# Designing a nanobody against PqqD

The site on PqqD, a pyrroloquinoline quinone biosynthesis protein from Paenibacillus wynnii, poses a mixed chemical problem. A strand offers backbone hydrogen bonds, while the helix beside it presents nonpolar, polar and charged side chains. A binder must cover the greasy parts without leaving buried polar groups unpaired. Every structure and binding outcome described here comes from computational prediction rather than measurement.

Target sequence: MIISDKIKRKPGLDLTQMDGEWILLDADLCVVTRLNETGGRIVELLDQELTPGELAERLASEYEITLEQAQADLKRYLSTLSEAGLLDKRYEG

Starting nanobody: QVQLVQSGGGLVQAGGSLRLSCAASVRLSDLSRMGWYRQAPGKQRELVADIVDGILIRYADSGKGRFTISRDNAKNTVYLQMNRLKPEDTAVYYCHARDKASKGDEAWGQGTQVTVSS

Here is the predicted structure of the unmutated complex.
């Protein structure tokens, strides 16, 4: 049984915000990722391990949207981050 | 099955520019990734740039600041603008896409040669 539902960003990422965009350097892959504001904020928060519920609550409060909308947006963003290889695989269940 | 048709490429002098195009047989919103890889002689195929879920843009560090990926959703087409080209950019460039479907099928374009002369 897998008990933890926490998620965390891949270790070794360097995240910089500039001009309303986020720039993410993955030195292991030698790849630079450009993120929109919300995606960058999610990656910033995932420097800590968090449950999707905790993350959705923070997003709903910060962006003044319903929890339901935050959960839907988060599901898409997490899927995108996983597709891009930006989540710590030890937490991907 | 997604089909990808590339255009562009060719021979250019160092410092020059090229724009590559790739048209998909499906809407870009149906793809989880679409972008460009390249393969130089004797090397493994490597990422150049892609767009993930229409949200994230990734660039290989080697082309950072010189290459720009963009898209035209109405034409189901992705572009790679390559500026300040160097001889080490010489390679066959491949359009690549991954379907959002549960199988995650991948498609590759036919490849186009880019040759940068000194």
């Amino acid at each position: 049984m897998i008990i933890s539902d926490k998620i965390k960003r891949k270790p070794g990422l360097d995240l910089t915000q500039m001009d309303g965009e986020w720039i993410l350097l993955d030195a292991d892959l030698c790849v630079v990722t450009r993120l929109n504001e919300t995606g960058g904020r999610i990656v910033e928060l995932l420097d800590q391990e968090l449950t999707p519920g905790e993350l959705a609550e923070r997003l709903a409060s910060e962006y003044e949207i319903t929890l339901e909308q935050a959960q839907a947006d988060l599901k898409r963003y997490l899927s995108t981050l996983s597709e891009a290889g930006l989540l710590d695989k030890r937490y991907e269940g | 099955q997604v089909q990808l048709v590339q255009s562009g490429g060719g021979l250019v002098q160092a410092g020059g520019s090229l724009r590559l195009s790739c048209a998909a047989s499906v809407r870009l919103s149906d793809l989880s990734r679409m972008g460009w890889y390249r393969q130089a002689p004797g090397k493994q195929r490597e990422l150049v740039a892609d767009i993930v879920d229409g949200i994230l843009i990734r660039y290989a560090d080697s082309g950072k600041g010189r290459f720009t990926i963009s898209r035209d959703n109405a034409k189901n087409t992705v572009y790679l603008q390559m500026n300040r080209l160097k001889p080490e950019d010489t390679a066959v460039y491949y359009c690549h896409a991954r379907d959002k479907a549960s199988k995650g099928d991948e498609a590759w374009g036919q490849g186009t040669q880019v040759t940068v002369s000194s």

Numbering is sequential along each chain, without an antibody scheme. Initially, the binder's CDR2 region follows the target strand from Cys30 to Leu35 and reaches onto the helix, where CDR1 and CDR3 meet target Glu83. Each design edits the current lead, beginning with this nanobody.

Design 1. What does L56N, in CDR2, do? Prediction: computed binding goes down sharply. Binder Leu56 rests against target Thr33, Leu35 and Thr80, bridging strand and helix. With asparagine, no reliable binding arrangement emerges, plausibly because a polar amide is a poor match for that patch.

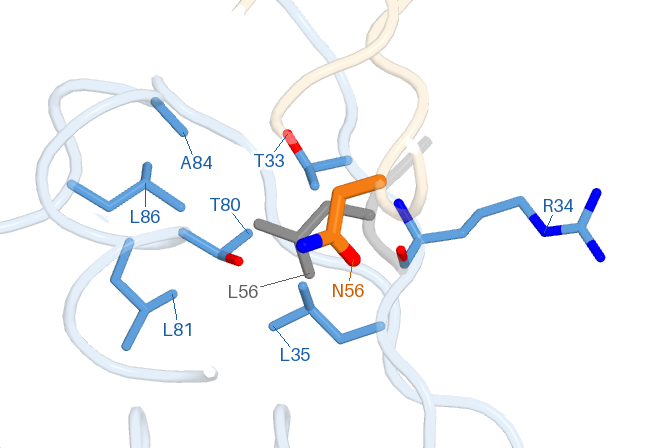
L56N near target Thr33, Leu35 and Thr80, with the old side chain gray, the new one orange and target residues blue. Only one of the repeated predictions is pictured each time, with dashes for its possible hydrogen bonds; the text goes by what most predictions agree on, which may be fewer bonds.

Design 2. How does the CDR2 pair R58G/Y59M fare? Prediction: it is expected to bind far worse. Binder Arg58 lies against target Val31, Thr33 and Ala84 and hydrogen-bonds to the Ala84 backbone, while binder Tyr59 pairs with the backbone of target Val32 and touches Arg34. The variant cannot be placed with confidence, and the edits' effects cannot be separated.

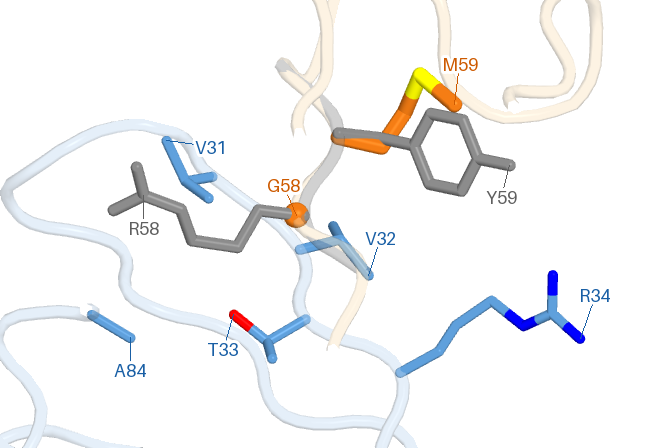
R58G/Y59M laid onto the earlier pose, near target Val31, Val32, Arg34 and Ala84.

Design 3. What about S32N/R58Y, spanning CDR1 and CDR2? Prediction: predicted affinity decreases steeply. The edits replace binder Ser32, which hydrogen-bonds to target Glu83, and exchange the flexible arginine for a rigid ring. Either could be responsible, and there is no dependable complex to inspect.

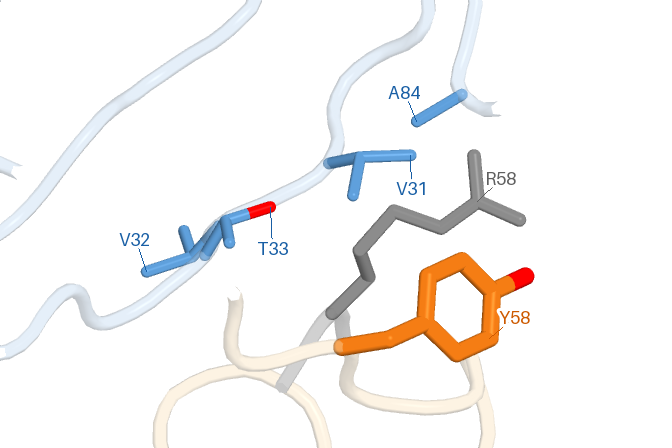
R58Y beside target Val31, Thr33 and Ala84.

Design 4. Does I57T, in CDR2, make a difference? Prediction: computed binding goes up greatly, and this becomes the current lead. Both residues make the same backbone hydrogen bond with target Arg34, while binder Ile55 gains contact with target Thr80. These contacts hardly explain so large a gain, though a smaller, more polar side chain may sit more comfortably near the charged arginine.

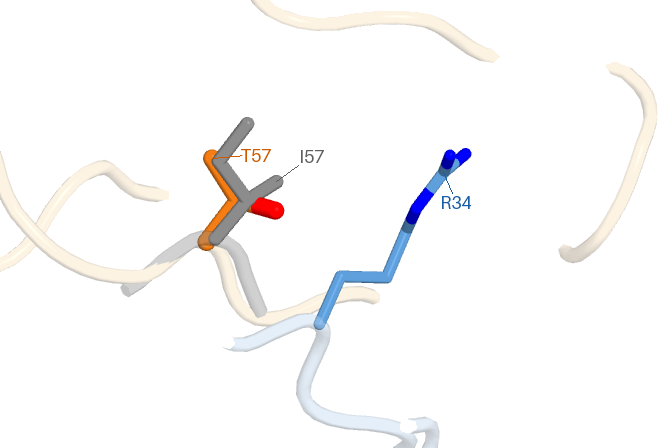
I57T beside target Arg34.

Design 5. What happens when Y59F removes a hydroxyl from CDR2? Prediction: predicted affinity is essentially unchanged, and the current lead keeps tyrosine. The backbone bond to target Val32 survives, contact with target Arg34 goes, and binder Asp61 now touches Val32. The hydroxyl appears dispensable.

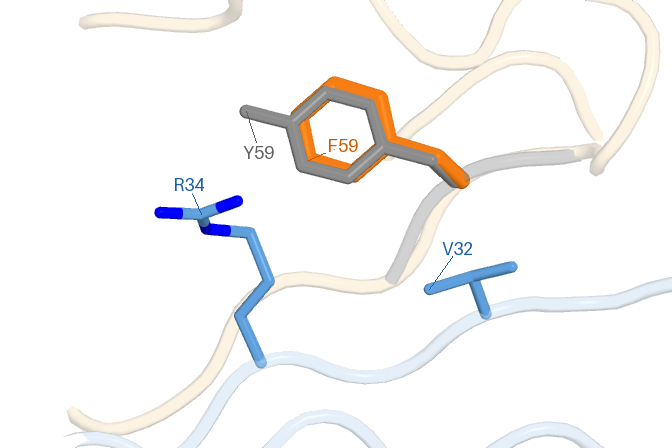
Y59F beside target Val32 and Arg34.

Design 6. How does CDR2 respond to I55D/R58L? Prediction: the design is predicted to bind worse. Binder Ile55 touches target Tyr77 and Thr80, whereas aspartate finds no lasting partner. Binder Leu58 still reaches target Val31 and Ala84 but gives up Thr33 and the hydrogen bond, which its side chain cannot make. Among other losses, binder Arg33 drops its salt bridge to target Glu83. Either edit could contribute.

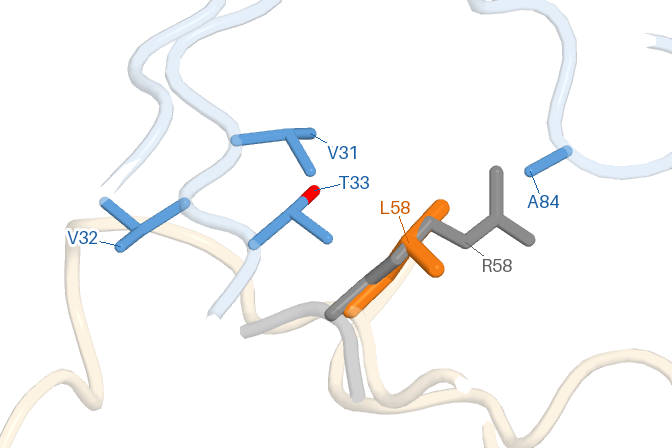
R58L near target Val31, Thr33 and Ala84.

Design 7. What follows from T57V/R58N, at neighboring CDR2 positions? Prediction: computed binding goes far down, with no trustworthy pose. Valine replaces threonine's hydroxyl with a methyl, and asparagine is probably too short to span target Val31 and Ala84 as arginine does. Their individual costs are unknown.

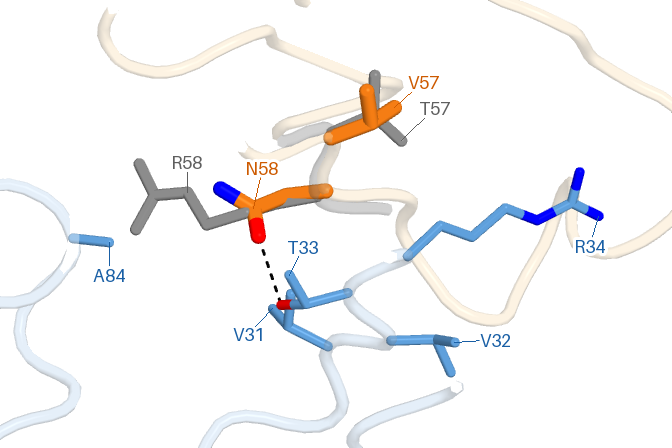
T57V/R58N near target Val31, Thr33, Arg34 and Ala84.

Design 8. And T57L on its own? Prediction: predicted affinity decreases. The backbone bond to target Arg34 persists, but binder Ile55 loses target Thr80, and binder Leu56 loses a contact with target Ala84 that the current lead has. Both leucine and isoleucine trail threonine, suggesting that nonpolar bulk here disturbs how the neighbors meet the helix.

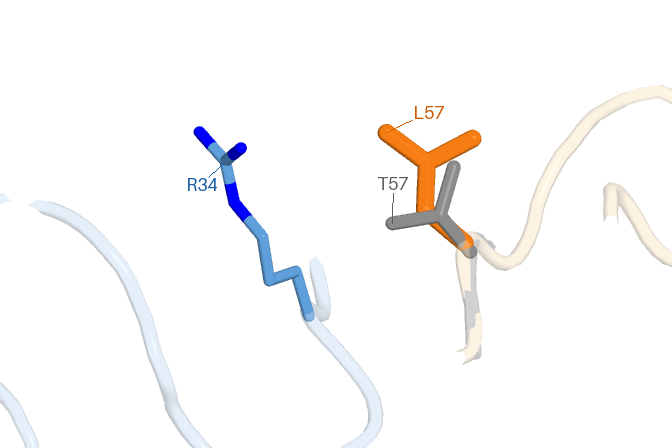
T57L beside target Arg34.

Design 9. What comes of S32K/I55L, in CDR1 and CDR2? Prediction: this design is predicted to bind better, and both edits join I57T in the current lead. Binder Lys32 still touches target Glu83 but hydrogen-bonds to Ser79 instead. Binder Leu55 keeps target Thr80 and trades Tyr77 for Arg76, while binder Val52 loses target Ala84. Longer reach and different branching may fit the helix better, though neither edit is tested alone.

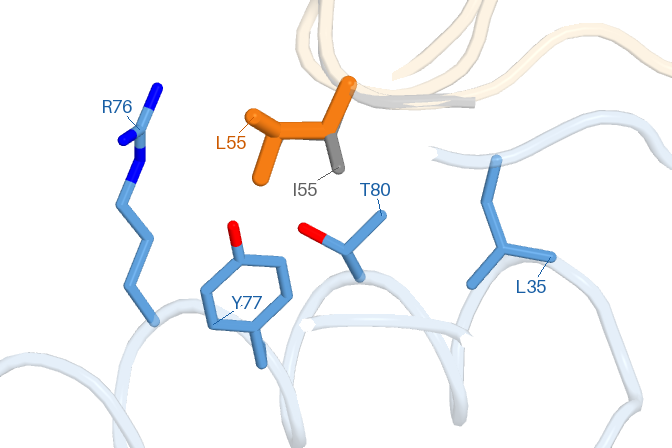
I55L near target Arg76, Tyr77 and Thr80.

Design 10. What if the same positions take K32Q/L55P? Prediction: computed binding goes down. Binder Gln32 lacks the bond to target Ser79, and binder Pro55 leaves the helix for target loop residue Asn36. Binder Asp53 also stops nestling against target Thr80 and bonds to it through backbone instead of side chain. Together, the edits seem to loosen the fit along the helix.

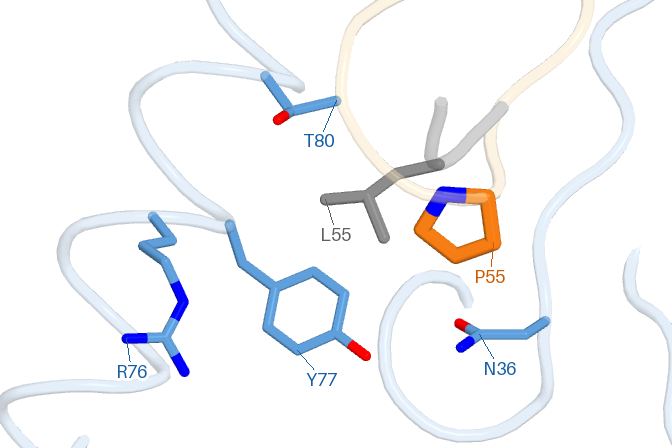
L55P near target Asn36, Arg76 and Thr80.

Design 11. How does R98I, in CDR3, compare? Prediction: predicted affinity decreases. Binder Arg98 forms a salt bridge with target Glu83, which the shorter, uncharged isoleucine only grazes. Binder Asp53 gains a salt bridge and a backbone hydrogen bond to target Arg76, apparently too little to compensate.

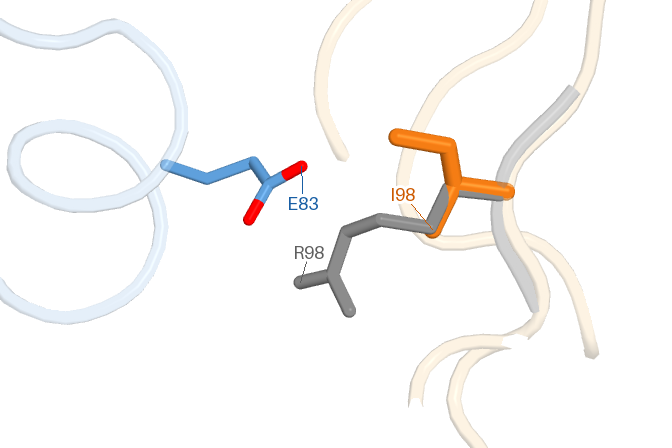
R98I beside target Glu83.

Design 12. What does an aromatic ring do in CDR2, through L56Y? Prediction: the design is predicted to bind much worse. Leucine fits among target Thr33, Leu35, Thr80 and Ala84, while the tyrosine variant has no convincing placement. Its larger, hydroxyl-tipped ring may suit that space poorly.

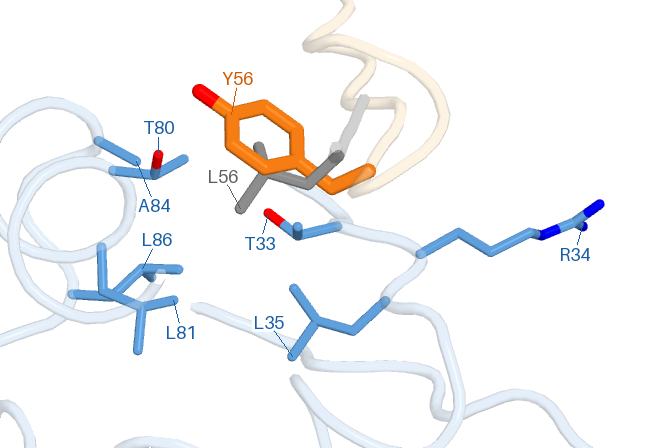
L56Y among target Thr33, Leu35, Thr80 and Ala84.

Design 13. How does R58Y behave without a second edit? Prediction: computed binding goes down heavily, and the pose is uncertain. This isolates binder Arg58. It probably suits the site because its slender chain can lie along target Val31 and Thr33 while its tip donates a hydrogen bond to the Ala84 backbone.

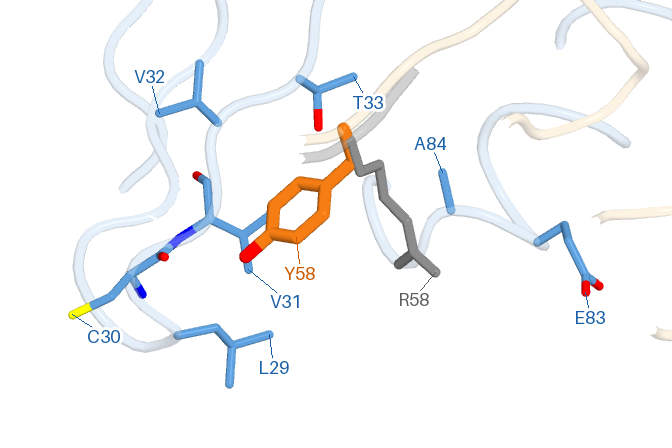
R58Y laid onto the earlier pose, near target Val31, Thr33 and Ala84.

Design 14. What is the effect of R33M/D53P, in CDR1 and CDR2? Prediction: predicted affinity decreases greatly. Binder Met33 cannot form arginine's salt bridge and scarcely reaches target Glu83, while binder Pro53 loses aspartate's hydrogen bond and contact with target Thr80. A new salt bridge from binder Lys32 to Glu83 and backbone bonds to target Asn36 do not rescue the pair.

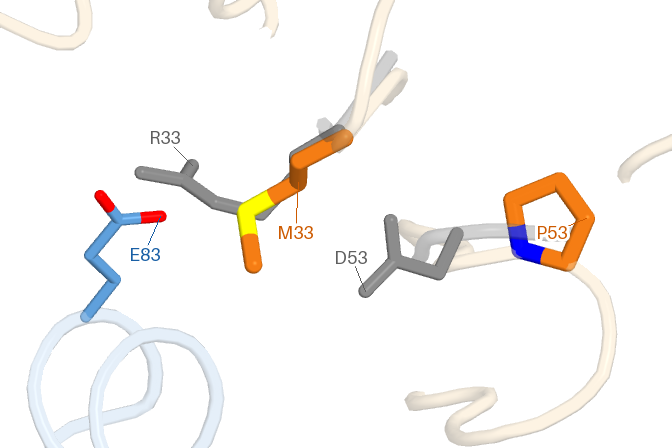
R33M/D53P near target Glu83, with the old binder laid onto the new pose.

Design 15. What about the single CDR2 edit D53T? Prediction: it is expected to bind far worse. Threonine still hydrogen-bonds to target Thr80 but no longer sits snugly against it, and binder Lys32 loses its bond to target Ser79. Aspartate may help shape the loop, since these modest changes only partly explain the drop.

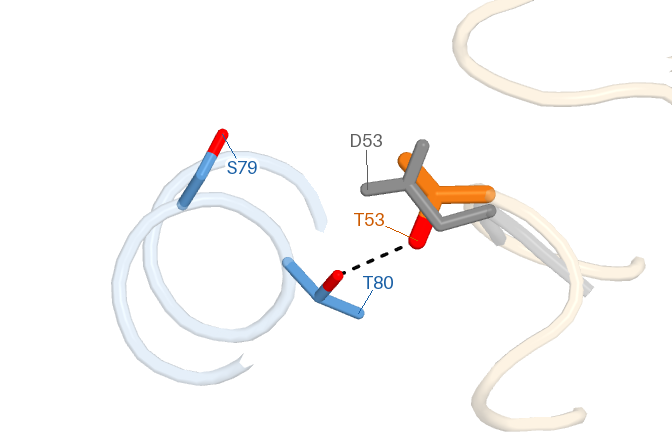
D53T beside target Ser79 and Thr80.

Design 16. Does R33K, in CDR1, change anything? Prediction: computed binding stays about level, and the current lead keeps arginine. Lysine preserves both the close contact and the salt bridge with target Glu83, suggesting that either positive side chain can serve.

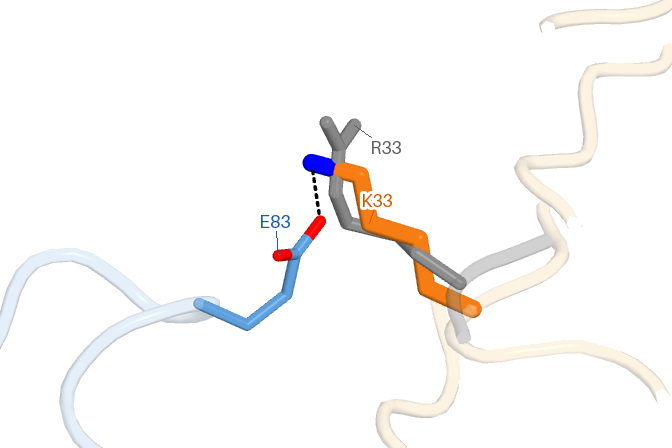
R33K beside target Glu83.

Design 17. How do R33K/L56Y behave together? Prediction: predicted affinity decreases sharply. Binder Tyr56 touches the same target residues as leucine, but binder Lys33 has no stable contact, and the hydrogen bonds from binder Lys32 and Asp53 to target Ser79 and Thr80 disappear. New links to target Glu83 and Asn36 suggest a shifted fit. Given the single edits, tyrosine is the likely cause.

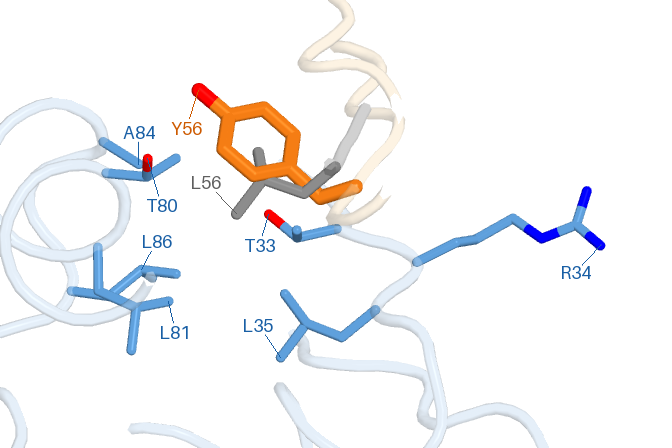
L56Y near target Thr33, Leu35, Thr80 and Ala84.

The best design overall is design 9, carrying S32K/I55L/T57 in place of the starting Ser32, Ile55 and Ile57, that is, the edits S32K/I55L/I57T. It is predicted to bind far better than the starting nanobody, and its modelled interface is confident.

Final sequence: QVQLVQSGGGLVQAGGSLRLSCAASVRLSDLKRMGWYRQAPGKQRELVADIVDGLLTRYADSGKGRFTISRDNAKNTVYLQMNRLKPEDTAVYYCHARDKASKGDEAWGQGTQVTVSS

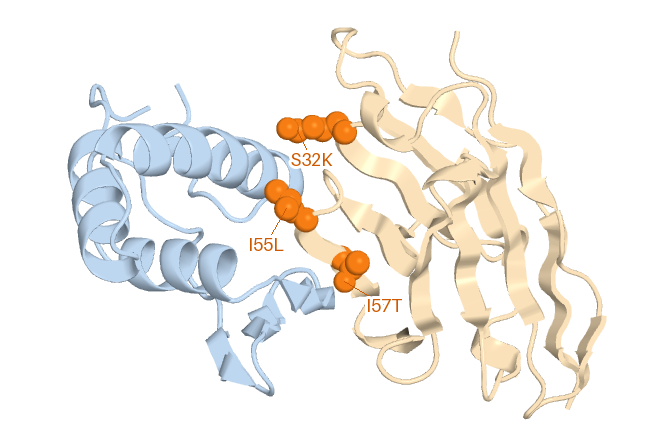
The final complex, with the target pale blue, the binder pale orange and side chains that differ from the start as orange spheres.

Along the target strand, the predictions favor backbone pairing of binder positions 57, 59 and 61 with target Arg34, Val32 and Cys30. Side chains still matter there: small, polar threonine outperforms isoleucine and leucine at 57, while tyrosine or phenylalanine serves at 59. Between strand and helix, they favor nonpolar binder Leu56 and the long, hydrogen-bonding Arg58.

On the helix, they favor binder Asp53 against target Thr80 and positive side chains at binder positions 33 and 98 around target Glu83, with binder Lys32 and Leu55 supported as a pair. They disfavor asparagine or tyrosine at 56, tyrosine at 58, threonine at 53 and isoleucine at 98. Other replacements of Arg58, proline at 53 or 55, and aspartate at 55 also look risky, though each appears only alongside another edit.